The target was the bacterial phosphocarrier protein HPr.

Target sequence: MDVVQNLKIMNKLGLHARAAAKIVELANSHRSKLYLKKDGHEVDGDSILSILTLACPRGSEVQARIVGEDSEQFMLALQDLFERRFGEHQ

Starting binder: MKYEEAIKRAAKIAKKHPELEDFIVEAGDEGPEILLEFLSKIEDEDITDEEAVEELFEEVREMAQ

Co-folded model of the target and the binder:
């Protein structure tokens, strides 16, 4: 089952190394596959380096596409992670 | 070399050495720091891909102990 959602980058540093690592950690804890897309460029959400190639600053939107059995649960957790600014205070 | 170019070089290295990202993940909370140091080395130093990977493996081993 595929779920698709646009997510906004709210943290000050954007989708940098630590944020990317938290996304990959979340992806590794779920069975569904995550893909992130920005400006026509789509990357695997299970690779920190691939995520970094998106170059998403604060205020950007990224489209998350999750495919698999637990896609709805994964998407909810991913939305929560973005809303918490990847655990960053700014 | 700019940060964005270093990321693209690192992504190519990771395709040749898939264990590179596995080691970063296994380092847990320290993984992002290890990755940033790796990126800084290939950005600033005249180092081959193989040399950079070996230095990262040594650093990850030290952190796992």
């Amino acid at each position: 089952m595929d779920v698709v959602q646009n997510l906004k980058i709210m943290n000050k540093l954007g989708l940098h190394a630590r944020a990317a690592a938290k996304i990959v950690e979340l992806a590794n804890s779920h069975r569904s596959k995550l893909y992130l897309k920005k400006d026509g460029h789509e990357v695997d959400g299970d690779s920190i380096l691939s995520i970094l190639t998106l170059a998403c600053p604060r205020g950007s939107e990224v489209q998350a596409r999750i495919v698999g059995e637990d896609s709805e649960q994964f998407m909810l957790a991913l939305q929560d992670l973005f809303e918490r600014r990847f655990g960053e205070h700014q | 070399m700019k940060y964005e170019e270093a990321i693209k070089r690192a992504a190519k290295i990771a395709k040749k050495h898939p264990e590179l990202e596995d080691f970063i993940v296994e380092a847990g909370d320290e993984g992002p720091e290890i990755l940033l140091e790796f990126l800084s080395k290939i950005e600033d130093e005249d180092i081959t891909d193989e040399e950079a990977v070996e230095e990262l493996f040594e650093e990850v081993r030290e952190m796992a102990q």

Every structure and outcome here came from computational prediction, and none was measured in an experiment.

## Step 1

The predicted outcome of Glu21Asp, in the binder's second helix, was a loss of binding. Aspartate kept the negative charge on a shorter side chain, but neither design could be placed reliably on HPr, so no contact explained the difference. The starting binder remained the baseline.

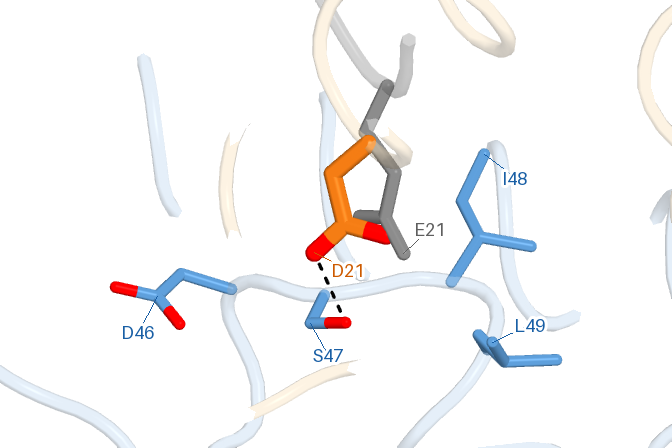
Glu21Asp with target residues Asp46, Ser47, Ile48 and Leu49, showing the old side chain in gray, the new one in orange and the target's residues in blue. Dashes in these pictures mark polar contacts in a single prediction; the text counts only contacts that most of the models share.

## Step 2

For the mutant Pro32Asn, in the binder's third helix, modelled binding diminished. A polar amide replaced the proline ring, but the binder's position was uncertain both before and after, leaving the cause unknown. The substitution was dropped.

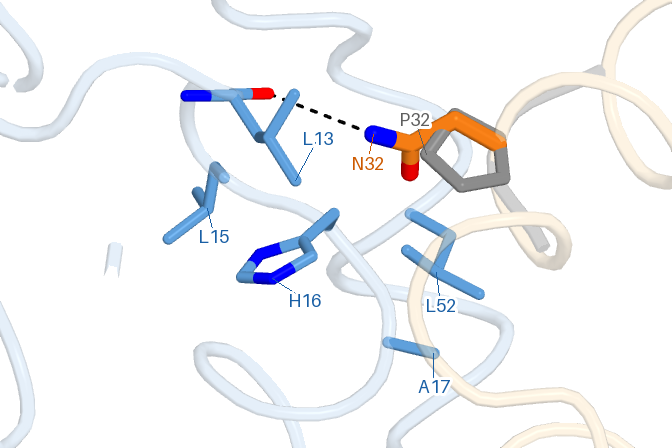
Pro32Asn with target residues Leu15, His16, Ala17 and Leu52, the old binder overlaid on the new pose.

## Step 3

For Pro32Leu/Lys41Arg, both in the third helix, the prediction was a gain of affinity. The binder now took up a defined position, with Leu32 resting against the target's Leu52 and Arg41 making no lasting contact. Leucine is hydrophobic and suits a helix, which may explain the contrast with asparagine, although neither substitution was tried alone. The pair became the baseline.

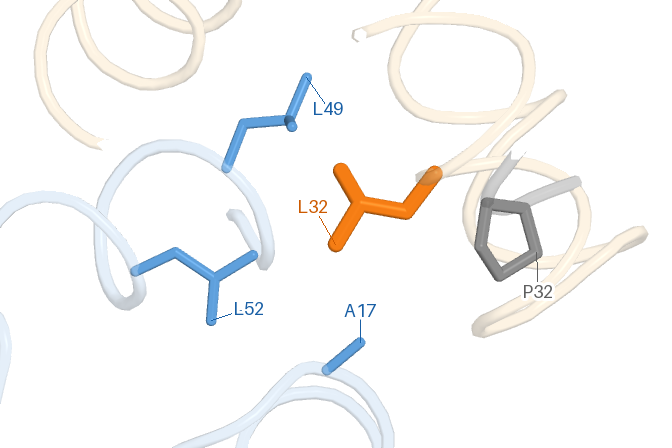
Pro32Leu with target residues Ala17, Leu49 and Leu52, the old binder overlaid on the new pose.

## Step 4

Adding Glu21Asp to this baseline was expected to leave binding about the same. Like glutamate, aspartate lay against the target's Ser47 and Ile48 and hydrogen-bonded to Ser47 and the backbone of Ile48 and Leu49. The shorter acid apparently still reached its partners.

Elsewhere, binder Val25 met target Ile48 and binder Asp29 bonded to the backbone of target Ala17, while binder Ile24 left target Leu49. Glutamate stayed.

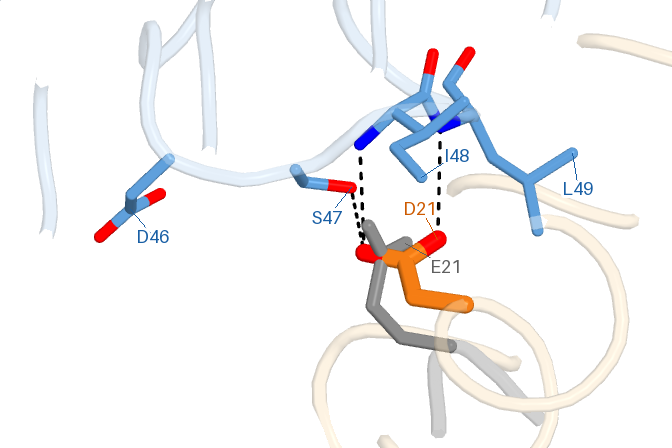
Glu21Asp with target residues Asp46, Ser47, Ile48 and Leu49.

## Step 5

In our computational screen, Tyr3Arg, in the first helix, was predicted to strengthen binding greatly. Neither side chain engaged HPr consistently, so the effect was presumably indirect. Binder Glu21 gained contact with target Leu49, and binder Asp29 exchanged a salt bridge to target Arg18 for packing and a hydrogen bond with target His16. How Arg3 brought this about was unclear, but it was carried forward.

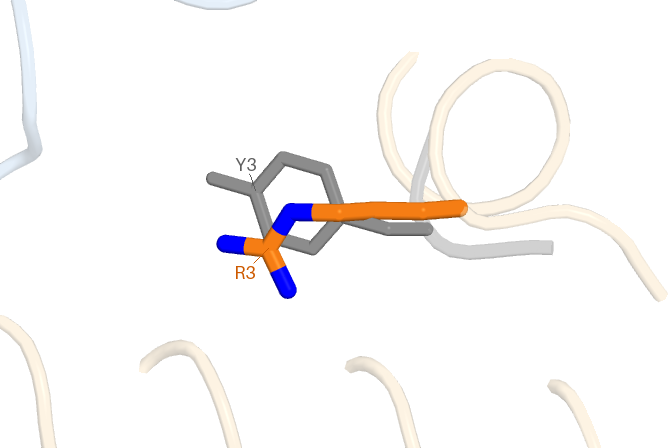
Tyr3Arg, with no target residue near enough to be drawn.

## Step 6

Against the baseline, Ile7Trp was modelled as binding far more weakly. From the first helix, Ile7 had nestled against the target's Leu52 and Thr53; with tryptophan, no dependable complex emerged. The large indole ring probably did not fit against this target helix. Isoleucine was retained.

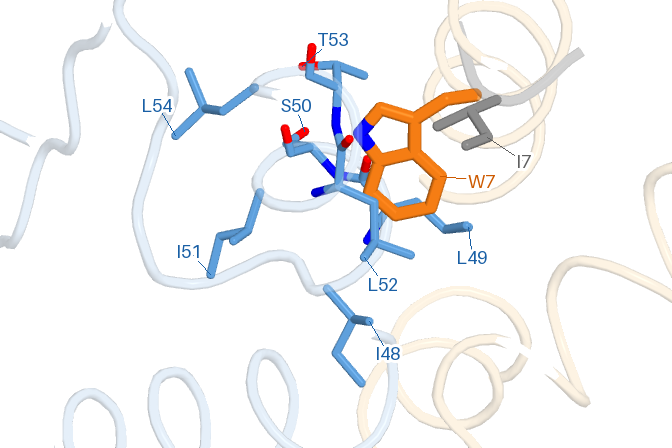
Ile7Trp overlaid on the earlier design's pose, with target residues Ile48 through Leu54.

## Step 7

The computed outcome of Ala27His, in the second helix, was an improvement in binding. Neither residue held a steady contact with HPr, and binder Asp29 lost a hydrogen bond to the backbone of target Arg18. The contacts therefore did not account for the gain. His27 joined the baseline.

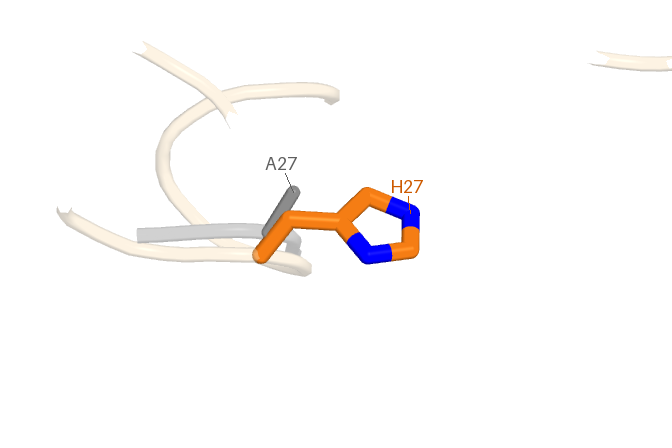
Ala27His, with no target residue close enough to show.

## Step 8

For the mutant Gly28Asn/Leu32Phe, predicted binding diminished sharply. Gly28, in a binder loop, had only grazed the target's Ala17, while Leu32 had sat against both Ala17 and Leu52. The variant had no reliable placement. Phenylalanine may have crowded that patch, or asparagine may have disturbed the loop. Both were discarded.

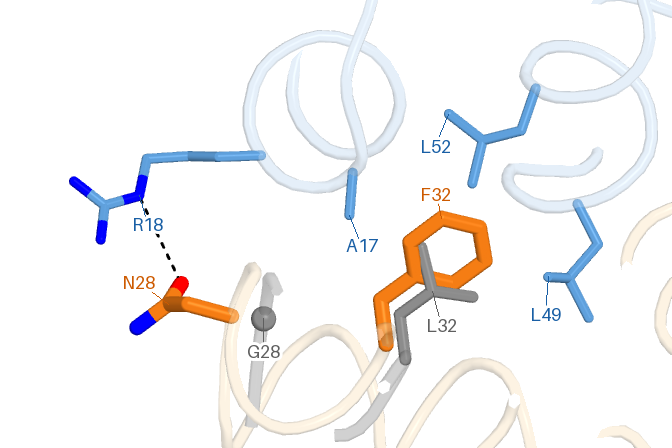
Gly28Asn/Leu32Phe with target residues Ala17, Arg18, Leu49 and Leu52.

## Step 9

For Glu21Ile, the prediction was a large loss of affinity. Glutamate had hydrogen-bonded to the target's Ser47 and to the backbone of Ile48 and Leu49, where a helix begins. Backbone NH groups are exposed at the start of a helix, making them natural partners for a carboxylate. Isoleucine's side chain could accept no such bonds, which plausibly explained why the binder no longer found a clear position. The baseline stood.

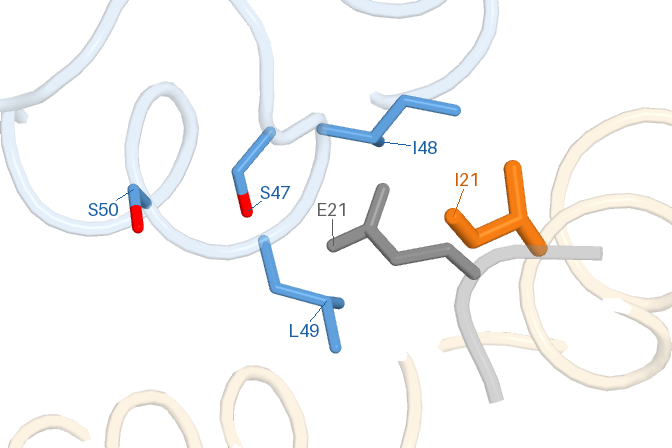
Glu21Ile with target residues Ser47, Ile48, Leu49 and Ser50.

## Step 10

Adding Arg9Lys/Val25Ala was expected to make binding tighter. Position 9, in the first helix, had no persistent target contact either way, and position 25, in the second, only brushed target Ile48 before and after. However, binder Ile24 now reached target Leu49, and the backbone of binder His27 hydrogen-bonded to target Arg18. The smaller alanine may have let the helix settle closer, though its contribution could not be separated from lysine's. Both were carried forward.

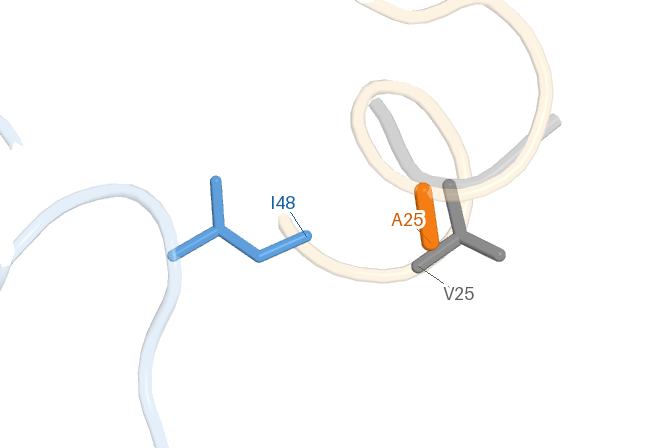
Val25Ala with target residue Ile48.

## Step 11

In our screen, Leu32Tyr/Leu35Ile was predicted to weaken binding severely. On the binder's third helix, Leu32 had covered target Ala17 and Leu52, and Leu35 had leaned on target Leu49. Afterward, the complex was poorly defined. As in step 8, an aromatic ring at position 32 might have been too bulky, but isoleucine's branching near the backbone could also have spoiled the fit. Both leucines stayed.

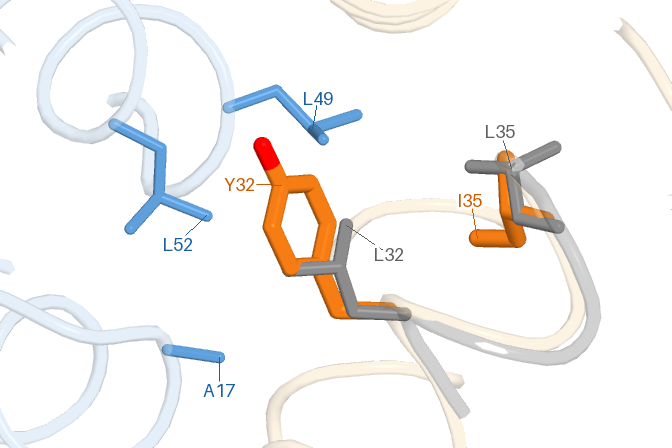
Leu32Tyr/Leu35Ile with target residues Ala17, Leu49 and Leu52.

## Step 12

Compared with the baseline, Glu21His/Asp29Asn gave far weaker modelled binding. Binder Glu21 had held the target's Ser47 to Leu49 stretch. Binder Asp29, in the third helix, had lain against target His16 and Ala17, hydrogen-bonding to the histidine and to the alanine's backbone. Without the two acids, no convincing arrangement remained. Charged acceptors may have mattered at either site or at both, and the pair was rejected.

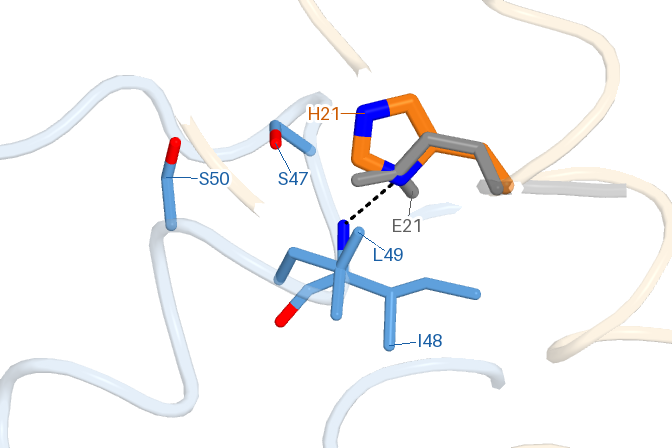
Glu21His with target residues Ser47, Ile48, Leu49 and Ser50.

## Step 13

The predicted outcome of Ala11Asn, in the first helix, was essentially no change. Alanine had touched target Leu49. Asparagine also reached target Ser50 and Thr53, hydrogen-bonding to the serine's side chain and backbone, and binder Lys15 bonded to that serine too.

Meanwhile, binder Lys8 lost target Thr53, and binder Ile24 and Leu35 lost target Leu49. The new polar contacts seemed only to offset the lost packing, and alanine stayed.

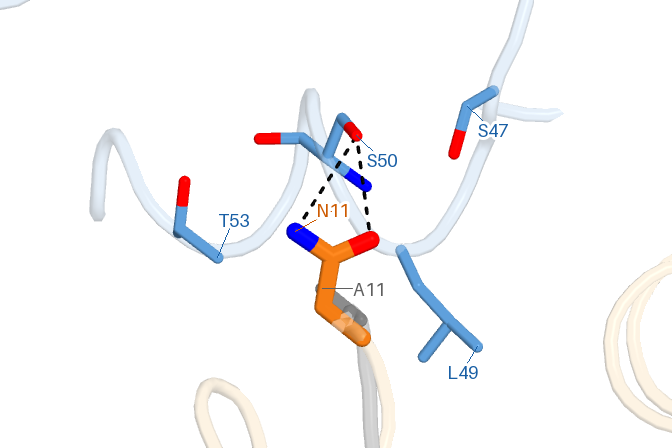
Ala11Asn with target residues Ser47, Leu49, Ser50 and Thr53.

## Step 14

For the mutant Glu21Ile, now on the baseline containing Lys9 and Ala25, computed binding again fell steeply. Glutamate's hydrogen bonds to target Ser47, Ile48 and Leu49 gave way to an uncertain placement. The gains of step 10 apparently could not compensate for losing them, so glutamate was kept.

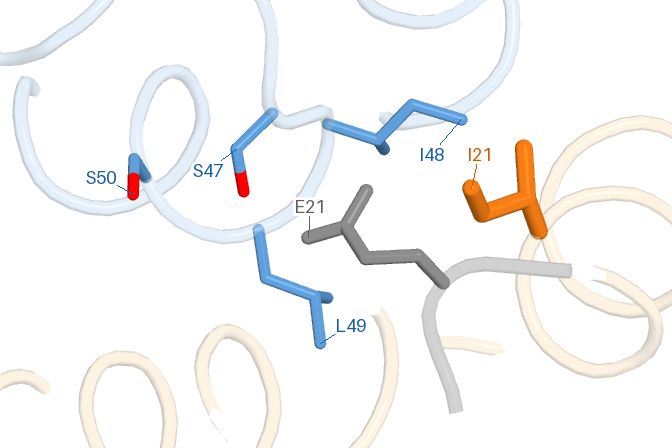
Glu21Ile beside target residues Ser47 through Ser50.

## Step 15

For Glu21Ser, the prediction was a large drop in affinity. The binder still had a defined position, but serine merely skimmed target Ser47, Ile48 and Leu49, with none of glutamate's hydrogen bonds. Polarity alone seemed insufficient, since serine was short and uncharged, whereas aspartate had preserved those bonds in step 4. The baseline was unchanged.

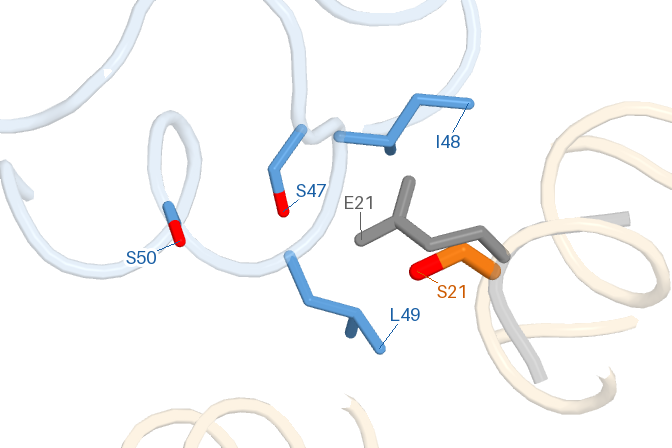
Glu21Ser with target residues Ser47, Ile48, Leu49 and Ser50.

## Step 16

Against the baseline, Gly28Tyr was modelled as roughly equivalent. The loop glycine had lightly touched target Ala17 and Arg18. Tyrosine lay against target Arg18 and Ala21, but the backbone hydrogen bond from binder His27 to Arg18 disappeared, perhaps cancelling the benefit. This tolerance cast more suspicion on Phe32 in step 8, without clearing Asn28. Tyrosine was not kept.

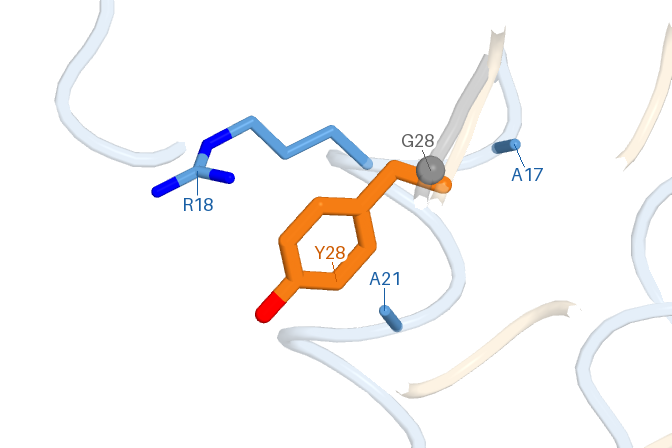
Gly28Tyr with target residues Ala17, Arg18 and Ala21.

## The resulting design

The best design came from step 10 and carried Tyr3Arg/Arg9Lys/Val25Ala/Ala27His/Pro32Leu/Lys41Arg. It was predicted to bind far better than the start, with a confidently modelled interface.

Final binder: MKREEAIKKAAKIAKKHPELEDFIAEHGDEGLEILLEFLSRIEDEDITDEEAVEELFEEVREMAQ

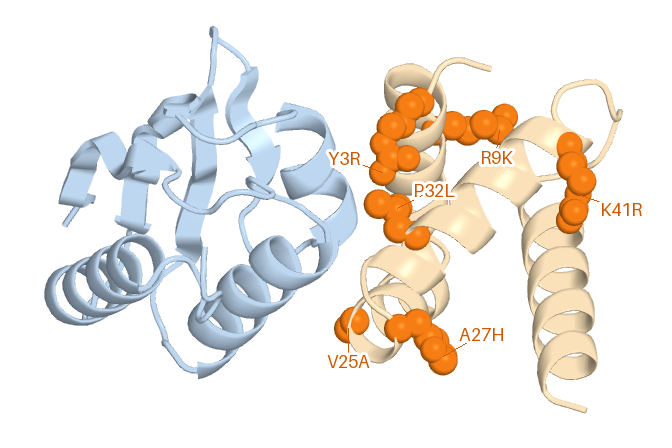
The whole final complex, with HPr in pale blue, the binder in pale orange and the side chains that differ from the start as orange spheres.

So what did HPr want from a binder? The predictions most clearly favored an acid at binder position 21, facing target Ser47 and the backbone of Ile48 and Leu49. Aspartate matched glutamate once the binder had a defined position, while isoleucine and serine fared far worse. The final model also placed binder Asp29 at target His16 and Ala17, and binder Glu30 in a salt bridge with target Arg18, although neither was probed alone.

The favored design covered the neighboring target helix with aliphatic side chains. Binder Ile7 met target Leu52 and Thr53, with binder Lys8 also on Thr53. Binder Ala10, Ala11, Ile24 and Leu35 gathered around target Leu49, and binder Leu32 spanned target Ala17 and Leu52.

The predictions argued against tryptophan at binder position 7 and, less certainly, against aromatic rings at 32. Extra contacts from positions 11 and 28 brought no net gain, whereas Arg3 and His27 improved predicted binding with no steady target contact through their side chains.